Designing a nanobody against an ester cyclase

The binder covers a patch of a Terrabacteria group ester cyclase formed by two helical stretches and a loop, where hydrophobic side chains lie among acidic ones.

Target sequence: MSTEENKDLVQRYIATWNSGDLEGMAEFWSPDMVHHTRMGSHGFESVLTIVSDFMRAFPDLRFTIEDILADGDRVATRMTATGTHTGSYMGKEATGNKVSCSVFGVARVQDGKLVEHWGVTDELHLMEQVGLVPEEYLAAMA

Starting nanobody: DVQLQASGGGSVQAGGSLRLSCVASQNRILRLLGGWYRQVPGSQRERVALIILKHPKYAGSVEGRFTISRDNAKNSIYLQMNNLKPEDSAVYYCRAFRLNDYWGQGTQVTVSS

In silico complex, binder last:
């Protein structure tokens, strides 16, 4: 697939996520996909769990693509994620707070599917917004 | 309240066949990820087969002998078990994952020599 086709695939995937269609999102994933995070490597089943945890914590979760670049079979995105904290997140019960954070990722595309992904969410910023950062650390970061 | 009901277990001689069924009480629960796991007393539950959307995956020990399938209209998944061996004897549990993880109560499969 061309780099333009690969970018289009990722844009459609993000649009499907923004519609709340979990089954539709999973149709973009290769059954043998590998997703890399700070917690290690995750297969299809683990990715479903990770996605589901975020959707429960932030049911109105929405991504805006700020930048999208492609080279070869890779697509890089810089995104803004927004939502409202209405479910449990990292043990913190719902606060009702609106949240916004950066999300970066690189996806590898093969045969019209996402086969590999490296993702980073600005989790510190997200944790600040829901009250999970201890006061002494907030003071140190000022 | 979601429930999964597994059935179709029984006793069979080695080389025989059984078909397990798992029915979900709610629509769409088995549409994303469904699966069969098995457990013998004293061991951890082990994965036998998964069906993720329309893509089946199998444990190496059952590949070629077992077939997982899904019928979305009946909210069901199935496990066709052919050429059964005594080592396939276990309680078989069905699983579904959609936002939450759901398990059935299990059905006993016993394969005699």
């Amino acid at each position: 697939m061309s780099t333009e086709e690969n970018k289009d695939l990722v844009q459609r995937y993000i649009a499907t996520w923004n519609s709340g269609d979990l089954e539709g999102m999973a149709e973009f994933w290769s059954p043998d996909m590998v997703h890399h995070t700070r917690m290690g490597s995750h297969g299809f089943e683990s990715v479903l769990t990770i996605v589901s945890d975020f959707m429960r914590a932030f049911p109105d979760l929405r991504f805006t693509i700020e930048d999208i670049l492609a080279d070869g079979d890779r697509v890089a995105t810089r995104m803004t994620a927004t939502g409202t904290h209405t479910g449990s997140y990292m043990g913190k019960e719902a606060t009702g707070n609106k949240v916004s954070c950066s999300v970066f990722g690189v996806a590898r595309v093969q045969d019209g599917k996402l086969v590999e992904h490296w993702g980073v969410t600005d989790e510190l910023h997200l944790m600040e917004q829901v009250g999970l950062v201890p006061e002494e650390y907030l003071a140190a970061m000022a | 309240d979601v429930q999964l009901q597994a059935s179709g277990g029984g006793s069979v001689q080695a080389g025989g066949s059984l078909r397990l069924s798992c029915v979900a009480s709610q629509n769409r629960i088995l549409r994303l990820l469904g699966g069969w796991y098995r457990q013998v007393p004293g061991s951890q539950r082990e994965r036998v087969a998964l069906i993720i959307l329309k893509h089946p995956k199998y444990a190496g020990s059952v590949e070629g002998r077992f077939t997982i399938s899904r019928d979305n209209a009946k909210n069901s998944i199935y496990l066709q078990m052919n050429n059964l061996k005594p080592e396939d004897s276990a309680v078989y549990y069905c699983r579904a994952f959609r936002l939450n993880d759901y398990w059935g109560q299990g059905t006993q499969v016993t394969v005699s020599s």

Numbering is sequential along each chain, with no antibody scheme. On the target, one stretch carries L22, E23, A26 and E27, the other runs from F44 to R56, and the loop holds P31 and D32. All complexes here are computer models, and every binding outcome is a prediction drawn from them. Each round mutates the best design so far, called the reference.

1. What does F97D do in CDR3? The variant is predicted to bind worse. The binder's F97 rests against target L48, T49 and S52, and with aspartate the model finds no reliable placement. A small, charged side chain probably cannot replace the ring on this partly hydrophobic surface.

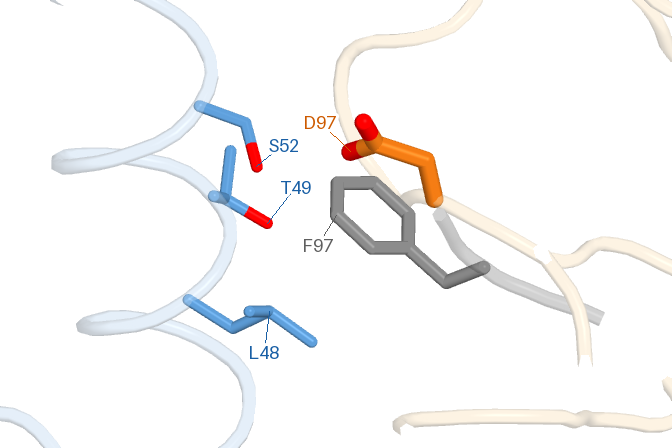
F97D beside target L48, T49 and S52, with the old side chain gray, the new one orange and target residues blue. These views use one predicted model apiece and draw its polar contacts as dashes; the text counts only contacts that most of the models share.

2. How does K57R fare in CDR2? It ranks about the same, so the reference stays. Arginine keeps the positive charge and, like lysine, forms a hydrogen bond to the backbone of target P31 and a salt bridge with target D32.

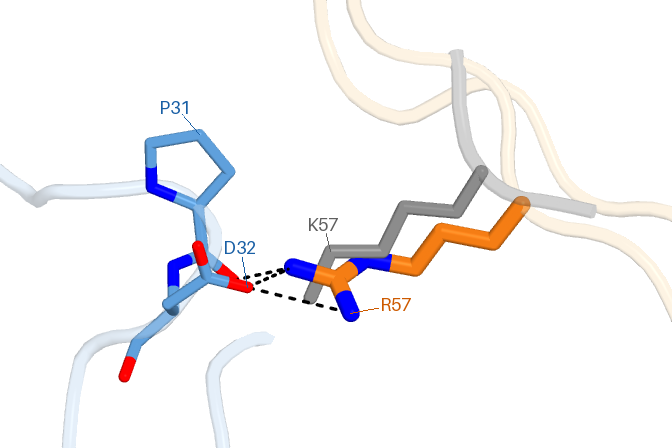
K57R with target P31 and D32.

3. What follows from L32F in CDR1? The modelled interface deteriorates. The binder's L32 nestles against target L22, E23 and L48, while the phenylalanine variant has no dependable pose. The ring is hydrophobic too, but may be the wrong shape for this spot.

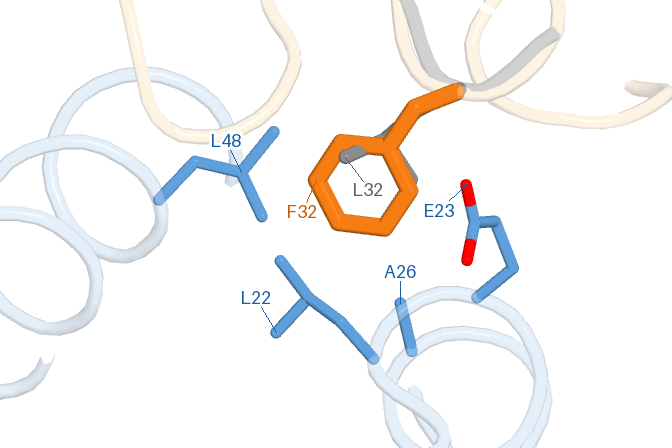
L32F with target L22, E23, A26 and L48.

4. What is the effect of R98I in CDR3? The variant is expected to be a weaker binder. The binder's R98 lies along target E23 and forms a salt bridge with it; with isoleucine, the pose becomes uncertain. A purely hydrophobic side chain may be a poor neighbor for that acid.

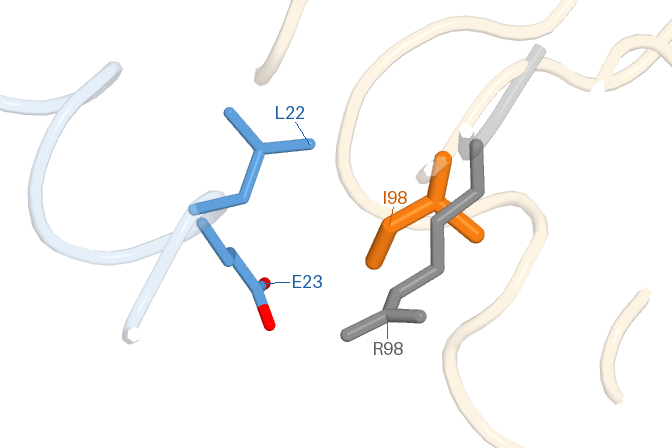
R98I with target L22 and E23.

5. What happens with F97Y? The predicted binding is essentially unchanged, and the mutation is not kept. Tyrosine covers target L48, T49 and S52 just as phenylalanine does. Together with round 1, this suggests that the ring matters and the hydroxyl adds little.

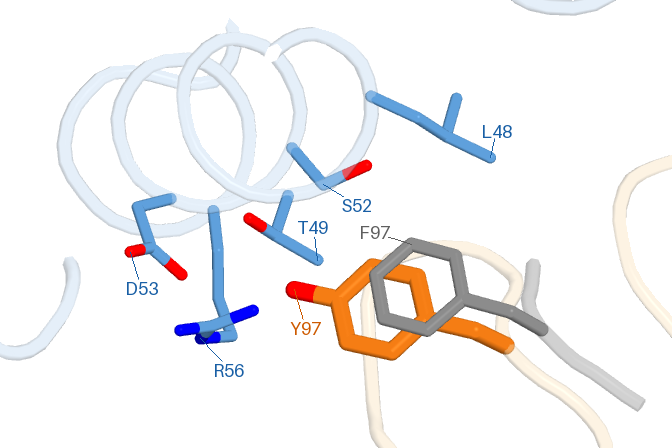
F97Y with target L48, T49, S52, D53 and R56.

6. How does L32G compare with the reference? It ranks worse. Glycine removes the side chain that meets target L22, E23 and L48, and the binder can no longer be placed with confidence. Lost packing and a looser loop are both plausible causes.

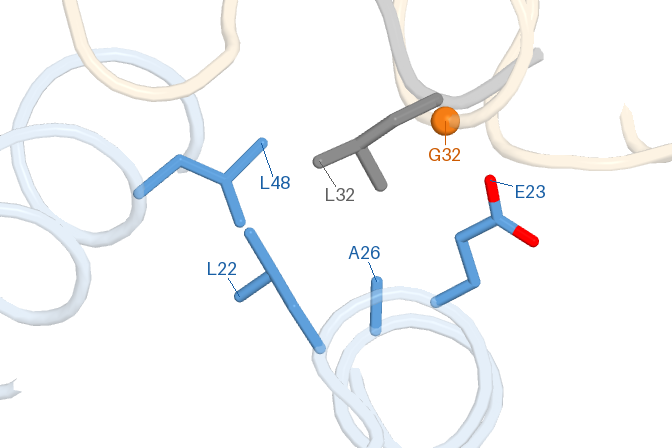
L32G with target L22, E23, A26 and L48.

7. What comes of K54R in CDR2 with R98D and N100Y in CDR3? The modelled interface improves, and this becomes the reference. The binder's K54 has no steady contact, whereas R54 forms a salt bridge with target E27, despite lying near the positive target K113. Y100 leans against target R56, which asparagine only grazes. D98 gives up the bridge to target E23 and just brushes target L22, but the binder's R31 now pairs with E23. Binder L99 gains packing against target R56 and loses it against L22. No single mutation can take the credit.

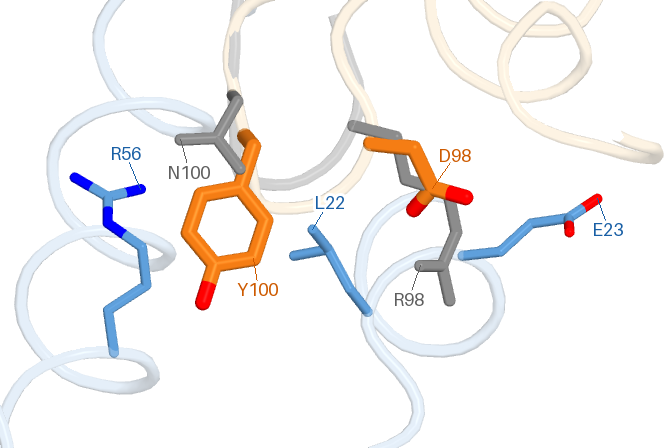
R98D and N100Y with target L22, E23 and R56.

8. What about R31I and L33F in CDR1, together with K57W? The variant is predicted to bind far worse, and its pose is unreliable. In the reference, binder R31 pairs with target E23, binder L33 touches target L48, and binder K57 bonds to target P31 and D32. Removing two positive charges from an acidic site may hurt, as may the added bulk, but the effects cannot be separated.

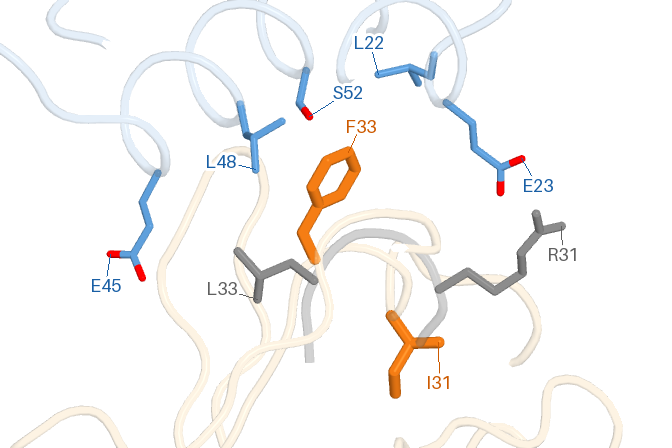
L33F and R31I with target L22, E23, E45, L48 and S52.

9. How do L32R and L33H fare alongside L50E in CDR2? They rank far worse, with no trustworthy pose. The binder's L32 contacts target L22 and L48, its L33 also meets L48, and its L50 only skims target E45. Polar groups against the target's leucines are a likely problem, though no mutation is isolated.

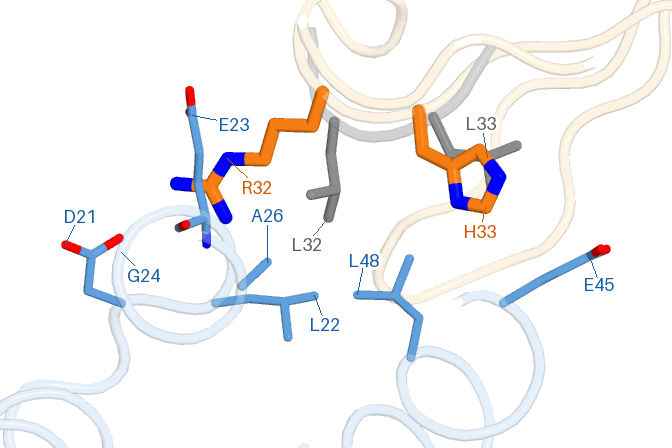
L32R and L33H, with the variant laid onto the earlier design's pose, beside target D21, L22, E23, G24, A26, E45 and L48.

10. What does L32M do? It is predicted to destabilize the complex. Leucine sits against target L22 and L48, while methionine leaves the placement in doubt. The two are similar in size and both hydrophobic, so the loss of branching may be what matters.

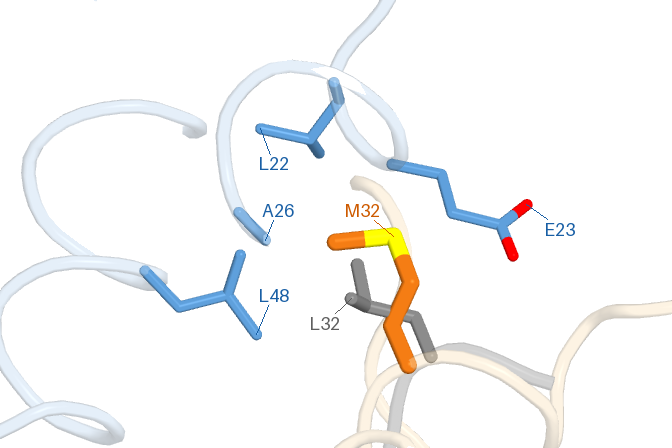
L32M with target L22, E23, A26 and L48.

11. How does K57R behave in the current reference? Again the ranking hardly moves, and lysine stays. Arginine keeps the hydrogen bond to the backbone of target P31 but here lacks the salt bridge with target D32, which suggests that the bridge contributes little.

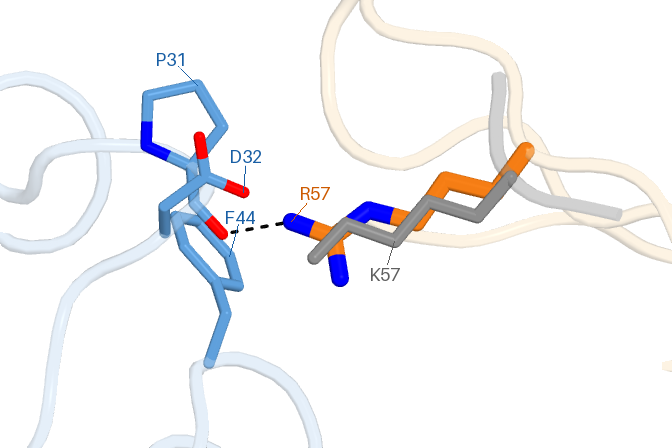
K57R with target P31, D32 and F44.

12. What happens when K57E reverses the charge? The variant is expected to be a stronger binder and becomes the reference. Glutamate loses the bonds to target P31 and D32 and makes no steady contact in their place. The contacts do not explain the gain, but they do suggest that these bonds are dispensable.

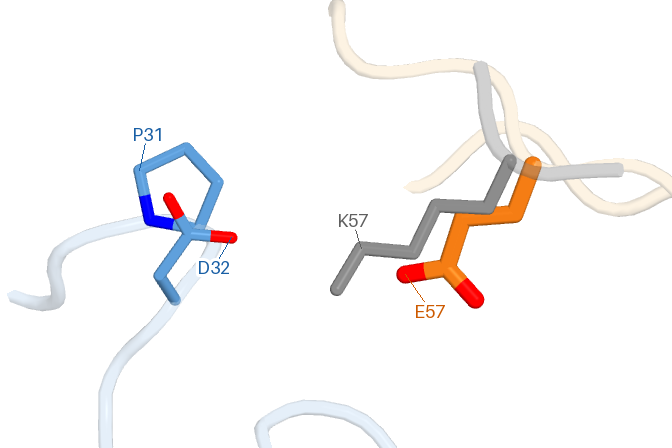
K57E with target P31 and D32.

13. What is the result of L32I? It is predicted to stabilize the complex and is carried forward. Isoleucine keeps leucine's contacts with target L22 and L48 and also reaches E23 and F44. Elsewhere, binder R31, F97 and L99 gain packing against target E23, T49 and L22 respectively, while binder I52 loses it against target E45. Branching nearer the backbone seems to fit this spot better than any other shape tried.

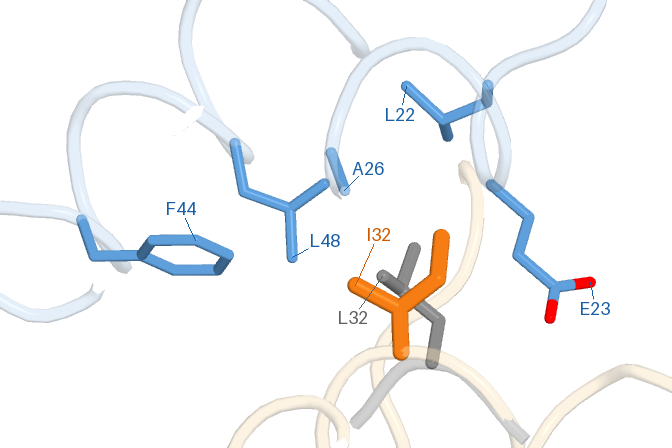
L32I with target L22, E23, A26, F44 and L48.

14. What do L50E, L53M and E57R do together in CDR2? The combination ranks better and becomes the reference. Binder M53 keeps leucine's contacts with target A26 and E27 and extends to F44. R57 restores the bonds to target P31 and D32, where glutamate only brushes P31. E50 replaces a leucine with no steady contact and sits near the like-charged target E45, so it may be merely tolerated. Binder I52 now meets target P31, binder F97 trades target S52 for E45, and binder D98 gains a backbone hydrogen bond to S52. The gain belongs to the set as a whole.

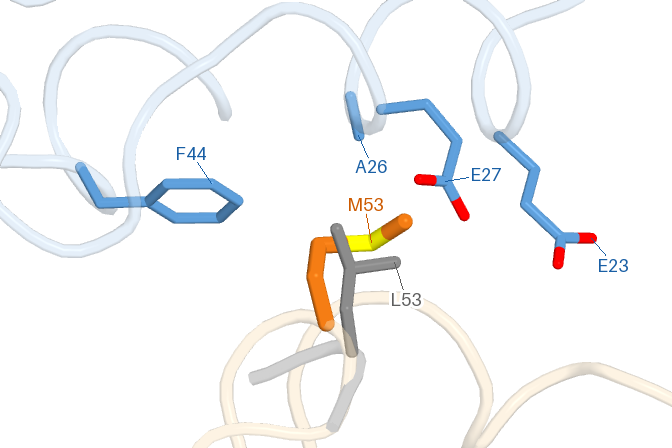
L53M with target E23, A26, E27 and F44.

15. What comes of R28G in CDR1 with D98R and Y100D? The modelled interface deteriorates sharply, and the reference stays. Glycine loses the salt bridge that binder R28 makes with target E23. R98 lies against E23 and pairs with it, replacing D98's backbone bond to target S52. D100 exchanges tyrosine's packing on target R56 for a salt bridge. Binder I32 also loses target A26, and binder F97 loses target E45. The new charge pairs apparently fail to offset the losses, though no single mutation can be blamed.

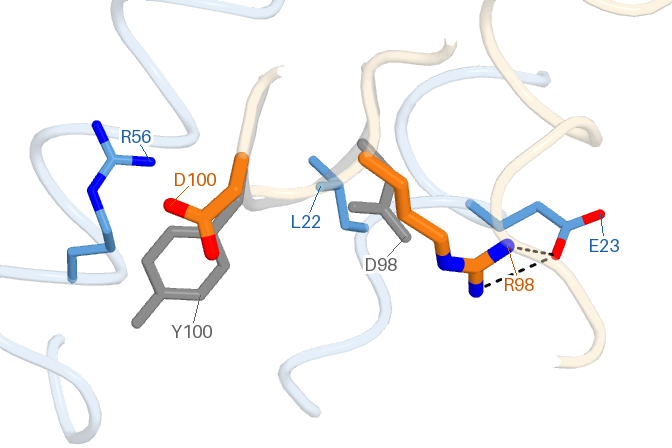
D98R and Y100D with target L22, E23 and R56.

The best design overall is that of round 14, carrying L32I, L50E, L53M, K54R, K57R, R98D and N100Y. It is predicted to bind far better than the start, and its interface is modelled with confidence.

Final nanobody: DVQLQASGGGSVQAGGSLRLSCVASQNRILRILGGWYRQVPGSQRERVAEIIMRHPRYAGSVEGRFTISRDNAKNSIYLQMNNLKPEDSAVYYCRAFDLYDYWGQGTQVTVSS

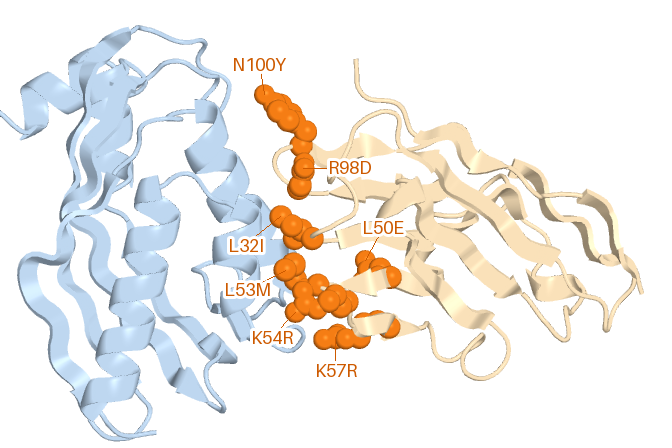
The whole final complex, with the target pale blue, the binder pale orange and side chains that differ from the start as orange spheres.

The predictions favor a closely fitted hydrophobic center. Binder position 32 does best with isoleucine against target L22, A26, F44 and L48, and position 97 wants an aromatic ring over target L48 and T49. Binder L33, I52, M53 and L99 extend this packing, and Y100 covers target R56, although none is tested alone.

Around that center, the favored design sets arginines against the target's acids: binder R28 and R31 at E23, R54 at E27, and R95 at E45. Binder position 57 accepts either charge, and aspartate works at 98 in a design where other residues pair with target E23.

The predictions argue against glycine, phenylalanine or methionine at binder position 32, aspartate at 97 and isoleucine at 98, and more tentatively against polar residues at 32 and 33. They also caution against judging a mutation by its salt bridges, since a variant can lose one and rank better, or gain new ones and rank far worse.